User: How can a small helical binder grip a surface that mixes aromatic and other greasy side chains with polar groups and exposed backbone? The target is ribosome-recycling factor from the Parcubacteria group.

Target: MQDVIKEAKKSFVGIVAWFREEVSSLRTGRATPALVEDLEVESYGSKMPLKHVASISTPDARTIVIQPWDKSVLEGIAKAIENSSLSLQPIADQDVIRIALPQLTEERRKGLVKILNEKAEDARVRSRREREEALKTLERLEKEHTINEDEKFRGKAELQKEMDVFNAALDEARKKKETEIEEI

Starting binder, 64 residues: SEIEQVIDAMEYYREELEEARKQARREKGSDPKAYKKTMKEIKGLEKHLAIAEKKLERLLKKAQ

The predicted pose of the binder on its target:
């Protein structure tokens, strides 16, 4: 009986982990180093990616800050950004370059929230299937007299507790991502 | 981390230098125009490796 609950808990934890990974990969247009880190910078007659000549930070959801490792690379970085297909306007501020990203359109934002909610529903469907499988196993064990009626009742109660933990974790992860999307 | 980023950049430059030096050896004596271009690339990569090494040194001092 403990093995049934343990396996169900393992499955629920795995589904939450899957959901968190899926939402982390959503393309929101949020400021990340990935947007610019592979831009080709020309300096000293060589070409290399931005991440190999500068430190890249994102102080907020719409700002990328680029700190060249050496002042000699500053102009090459600014030029690479201006010449890129990203349609970004770099602003040189002393020894750093700042890029302001445009806000998401309301249409794009709604689309991302819809995808987010669809992925959450997929997770809920998976969890219901795992719960049904665990319940079926508990019924079989009682029919076979491996557990008694009291043990089955306790198993169902523990299973419900694990479902409640799963639903809370899933909803927390979904709400967190939705809030991040609304801030972009 | 920033330290890991700089170490990755140094590895990138070392690998690019290895390939560029192989290419220069193939071009020496047989293709002077290509050789000159490759040697210029090598000098640029060496400069950027030095910049990355200096950046790493600064980061390690700050971590103390």
């Amino acid at each position: 009986m403990q093995d049934v609950i343990k396996e169900a808990k393992k499955s629920f934890v795995g589904i939450v982990a899957w959901f968190r990974e899926e939402v982390s990969s959503l393309r929101t247009g949020r400021a990340t180093p990935a947007l610019v880190e592979d831009l080709e910078v020309e300096s000293y007659g060589s070409k290399m990616p931005l991440k190999h000549v500068a430190s890249i930070s994102t102080p907020d959801a719409r700002t990328i800050v680029i700190q060249p490792w050496d002042k000699s690379v500053l102009e090459g970085i600014a030029k690479a950004i201006e010449n890129s297909s990203l349609s970004l306007q770099p602003i040189a501020d002393q020894d750093v370059i700042r890029i302001a990203l445009p806000q998401l359109t309301e249409e794009r934002r709604k689309g991302l929230v819809k995808i987010l909610n669809e992925k959450a529903e997929d997770a809920r469907v998976r969890s219901r299937r795992e719960r049904e499988e665990a319940l079926k196993t508990l019924e079989r064990l009682e029919k076979e007299h491996t557990i008694n009626e009291d043990e089955k009742f306790r198993g169902k109660a523990e299973l419900q507790k694990e479902m409640d933990v799963f639903n809370a974790a899933l909803d927390e992860a979904r709400k967190k991502k939705e809030t991040e999307i609304e801030e972009i | 981390s920033e330290i890991e980023q700089v170490i990755d950049a140094m590895e990138y430059y070392r690998e690019e230098l290895e390939e560029a030096r192989k290419q220069a050896r193939r071009e020496k004596g047989s293709d002077p125009k290509a050789y000159k271009k490759t040697m210029k690339e090598i000098k640029g990569l060496e400069k950027h490796l030095a910049i990355a090494e200096k950046k790493l040194e600064r980061l390690l001092k700050k971590a103390q």

Advisor: It has to cover the greasy parts while leaving polar groups a partner or access to water. All structures and outcomes here are computed predictions, not laboratory measurements.

User: Which is predicted to bind more tightly, the starting design or a variant with p.Gln5Tyr and p.Lys55Ile?

Advisor: The starting design, by far. In its first helix, Gln5 hydrogen-bonds to the backbone of target Lys51 and Ala54. Both Gln5 and the second helix's Lys55 touch target Trp69. The variant has no reliable placement, and either substitution could be responsible.

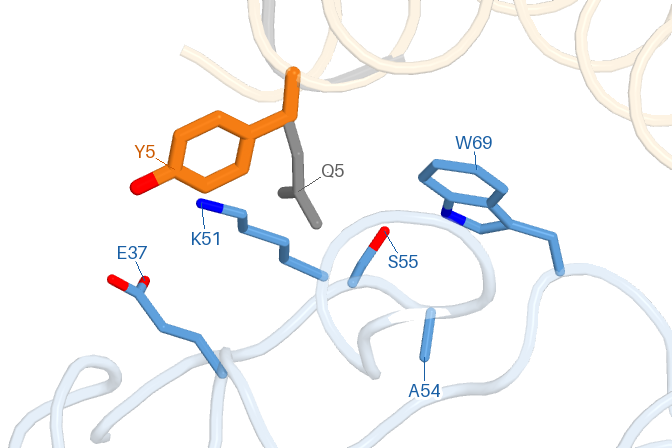
Substitution p.Gln5Tyr near target Lys51, Ala54 and Trp69, with the old side chain gray, the new one orange and target residues blue. Each close-up shows one of several predicted models, with close polar atoms joined by dashes; the discussion ignores those that don't recur across predictions.

User: Does p.Ala9Ile leave the target bound more firmly in the model?

Advisor: No, far less firmly. Binder Ala9 nestles against target His52 and Trp69. Isoleucine yields no convincing complex, which suggests too little room.

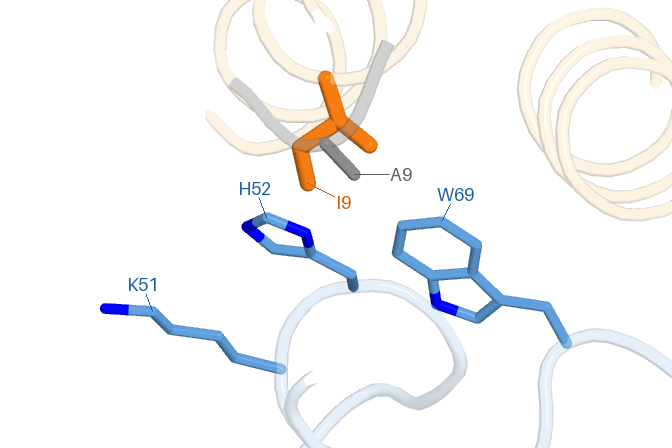
Substitution p.Ala9Ile beside target His52 and Trp69.

User: Where does p.Gly44Tyr with p.Ala52Gln stand in predicted binding?

Advisor: Far behind. In the second helix, Gly44 grazes target Tyr44 and Ser46, and Ala52 rests on target Trp69. The pose becomes uncertain, perhaps because one or both larger side chains crowd the interface.

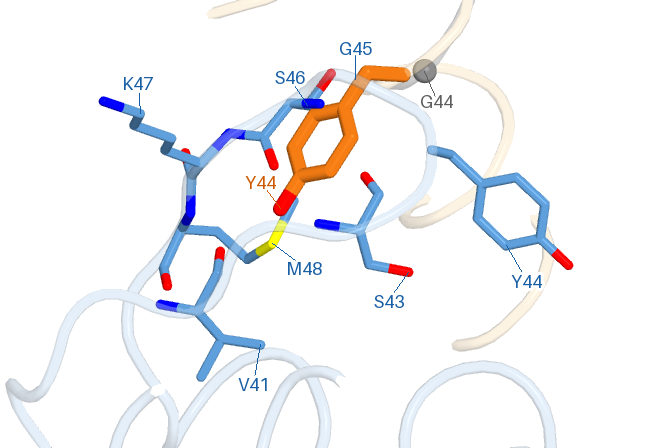
Substitution p.Gly44Tyr near target Tyr44 and Ser46, with the variant overlaid on the earlier design's pose.

User: Is predicted binding lost with p.Tyr13Phe?

Advisor: No, it improves, making this the best design so far. Binder Tyr13 touches target Met48 and hydrogen-bonds to the backbone of target His52. Phenylalanine gives up that bond and lies against both residues, while binder His48 gains a hydrogen bond to target Ser43. A nonpolar ring seems to suit this patch.

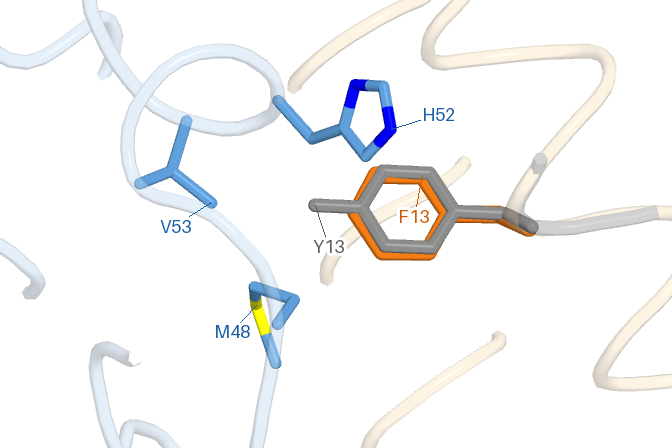
Substitution p.Tyr13Phe beside target Met48 and His52.

User: Is p.Ala9Pro a predicted upgrade or downgrade?

Advisor: A large downgrade. Alanine's fit against target His52 and Trp69 gives way to an uncertain pose. Proline is bulkier and lacks the backbone NH that a helix needs, and either could matter.

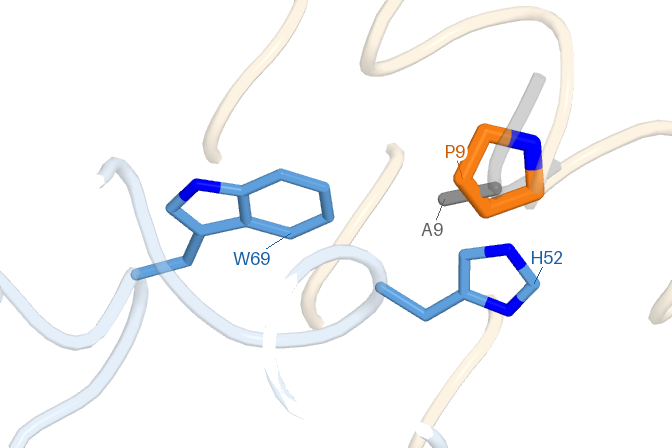
Substitution p.Ala9Pro beside target His52 and Trp69.

User: Which should bind more tightly, p.Ala9Val or the best design so far?

Advisor: The best design so far, by a wide predicted margin. Valine also yields no dependable pose. Even two extra carbons seem too much beside target His52 and Trp69.

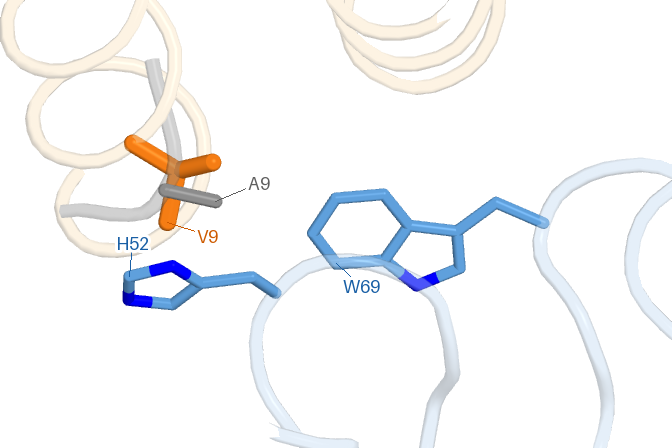
Substitution p.Ala9Val beside target His52 and Trp69.

User: Does p.Lys55Ile alone give a firmer predicted hold?

Advisor: No, a much weaker one. Isoleucine touches target Trp69, as lysine does, but binder Ala52 and Arg58 lose their contacts with that residue, and binder Tyr12 leaves target Pro49. Lysine's flexible chain may lie along the ring better than a branched one can.

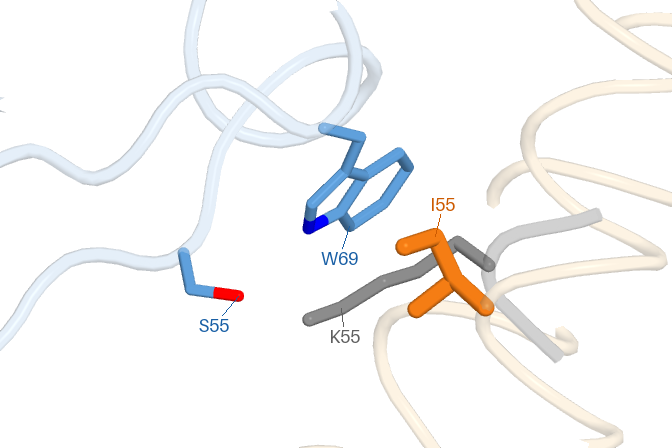
Substitution p.Lys55Ile near target Ser55 and Trp69.

User: Where does the model place p.Phe13His?

Advisor: Behind the best design so far. Histidine keeps the contact with target Met48 but swaps packing on target His52 for a bond to its backbone, as tyrosine does. Binder Tyr12 also slips off Met48. Nonpolar coverage again appears more valuable than that bond.

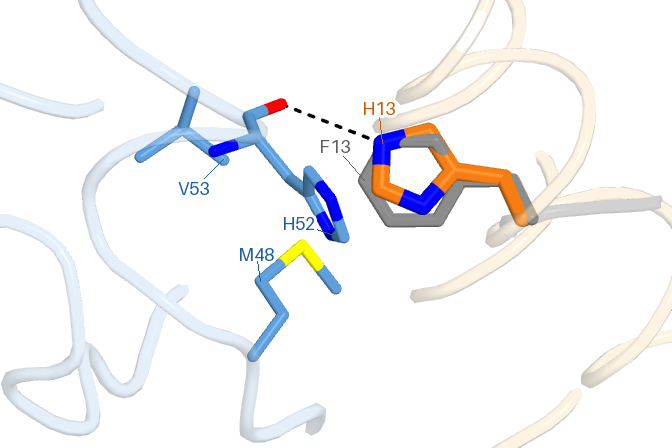
Substitution p.Phe13His beside target Met48 and His52.

User: Is predicted binding lost with p.Asp8Thr and p.Phe13Tyr together?

Advisor: Yes, it falls sharply. Binder Asp8 only brushes target His52, and threonine makes no lasting contact. Tyr13 restores the backbone bond, but binder Tyr12 leaves target Met48 and Pro49. Undoing the earlier gain probably contributes, though the threonine may too.

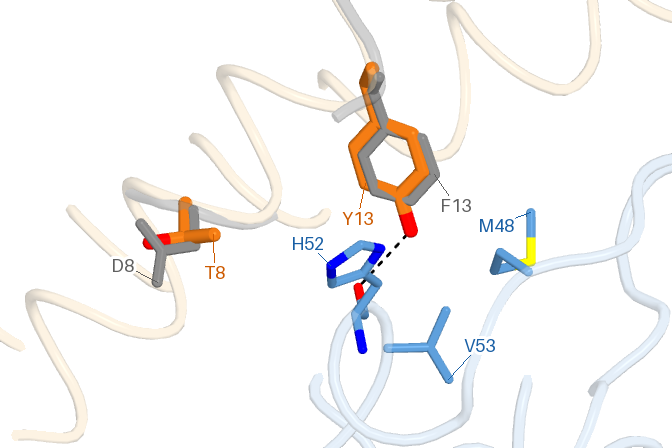
The p.Phe13Tyr and p.Asp8Thr variant near target Met48, His52 and Val53.

User: Is p.Leu45Tyr an upgrade or a downgrade in the model?

Advisor: An upgrade, and it is carried forward. In the second helix, Leu45 hardly reaches target Ser46, whereas tyrosine lies against it. Binder His48 adds packing on target Ser43 and Val53, though it loses its bond to the Ser43 backbone. The longer ring plausibly closes a gap.

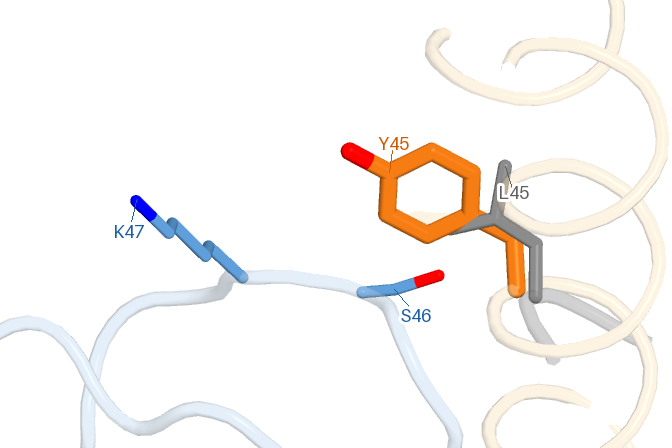
Substitution p.Leu45Tyr beside target Ser46 and Lys47.

User: Which is expected to bind more tightly, p.His48Phe or the best design so far?

Advisor: The best design so far, by a long way. Binder His48 hydrogen-bonds to target Ser43 amid target Tyr44, Met48 and Val53. Phenylalanine is larger and cannot make that bond, which may explain why no credible pose emerges.

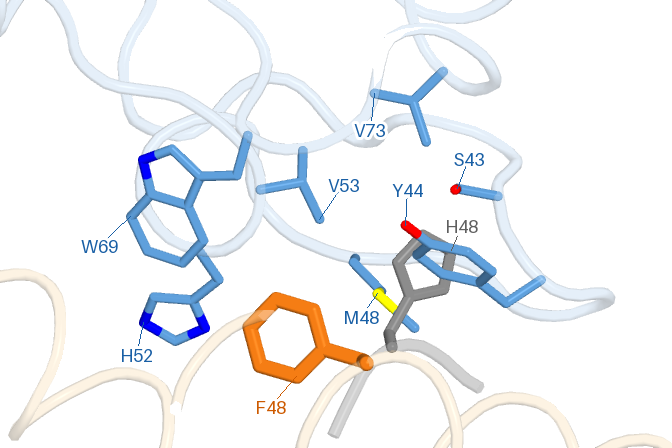
Substitution p.His48Phe among target Ser43, Tyr44, Met48 and Val53.

User: Do p.Tyr12Trp and p.Lys40Thr make the predicted grip firmer?

Advisor: Yes, and both are kept. Binder Trp12 covers target Met48, Pro49 and His52, as tyrosine does, but with a broader ring. Binder Thr40 settles against target Gly45, which lysine only skims. Either could account for the gain.

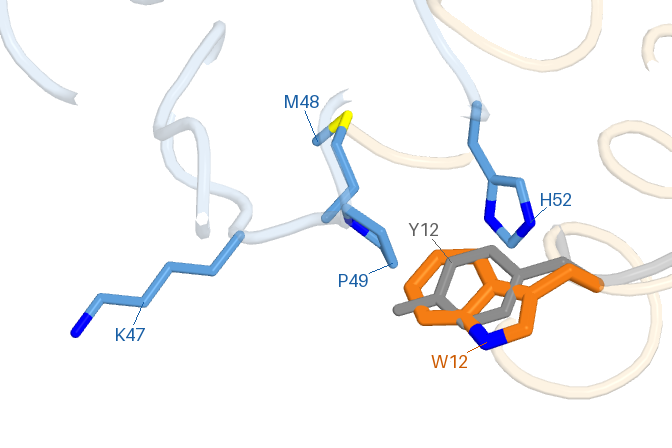
Substitution p.Tyr12Trp beside target Met48, Pro49 and His52.

User: Where does p.Gly44Ser with p.Ile51Val stand in the predictions?

Advisor: Behind. Binder Ser44 gains a bond to the backbone of target Ser43, and Val51 keeps isoleucine's contacts with target Trp69 and Asp70. Binder Lys47 even forms a salt bridge with Asp70. However, binder His48 leaves target Tyr44 and Val53, and Thr40 leaves target Gly45. The lost packing may outweigh the new bonds.

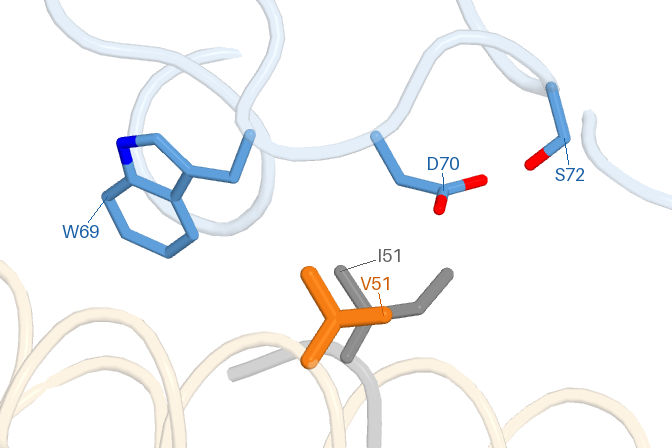
Substitution p.Ile51Val beside target Trp69 and Asp70.

User: Is modelled binding lost with p.Ala9Thr and p.Trp12Phe?

Advisor: Yes, it drops steeply. Binder Thr9 keeps alanine's contacts and adds a hydrogen bond to target His52, but Phe12 misses target Met48, and binder Ala52 comes off target Trp69. Crowding at position 9, the smaller ring, or both could be the cause.

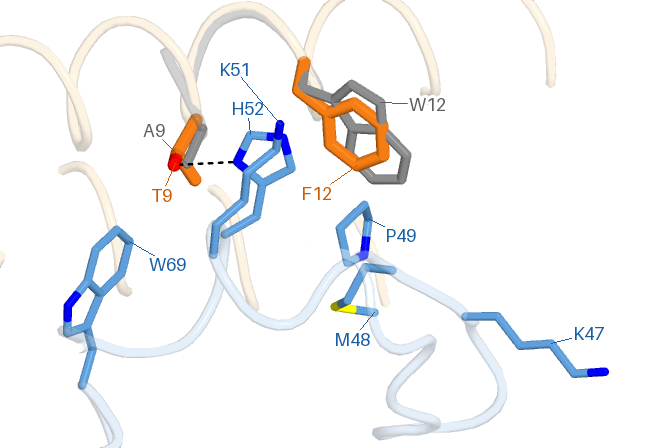
Substitutions p.Trp12Phe and p.Ala9Thr near target Met48, Pro49, His52 and Trp69.

User: Is p.Lys47Tyr with p.Ile51Val a predicted upgrade or downgrade?

Advisor: Neither, so the pair is not kept. Binder Tyr47 retains lysine's contact with target Tyr44 and adds packing and a hydrogen bond with target Asp70. Val51 still touches target Trp69 and Asp70. Binder Thr40, His48 and Arg58 each lose a contact, so gains and losses may cancel.

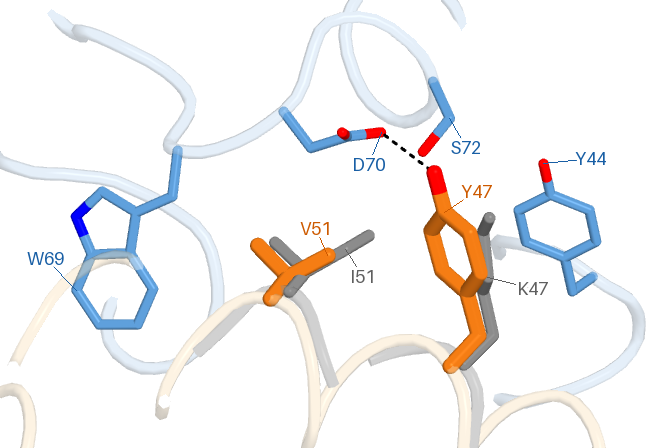
Substitutions p.Ile51Val and p.Lys47Tyr near target Tyr44, Trp69 and Asp70.

User: Which design comes out best overall?

Advisor: The one carrying p.Tyr12Trp, p.Tyr13Phe, p.Lys40Thr and p.Leu45Tyr. It has a confident modelled interface and is predicted to bind far better than the starting design.

Final binder: SEIEQVIDAMEWFREELEEARKQARREKGSDPKAYKKTMTEIKGYEKHLAIAEKKLERLLKKAQ

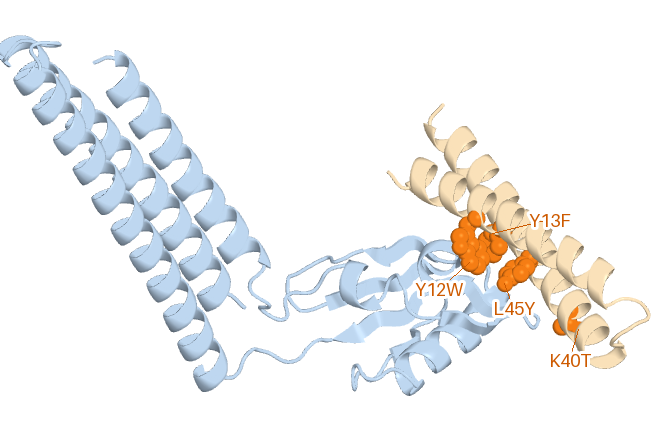
The final complex, with the target pale blue, the binder pale orange and side chains that differ from the start as orange spheres.

User: What does this target want from a binder?

Advisor: The predictions favor aromatic cover over target Met48, Pro49 and His52, supplied by binder Trp12 and a nonpolar Phe13. Along the target's Ser43 to Ser46 stretch, they favor binder Tyr45 and a compact, hydrogen-bonding His48. Thr40 also sits there, though its benefit is not separated from that of Trp12.

Target Trp69 is the other hub, surrounded by binder Gln5, Val6, Ala9, Ile51, Ala52 and Lys55, with Arg58 bonding to its backbone. Here the predictions favor tiny alanine at position 9 and flexible lysine at 55.

They disfavor branching or proline at 9, isoleucine at 55, phenylalanine at 48 and polar rings at 13. Enlarging binder Gly44 or Ala52 also looks risky, though those changes appear only in pairs. An added hydrogen bond does not appear to make up for lost packing on this surface.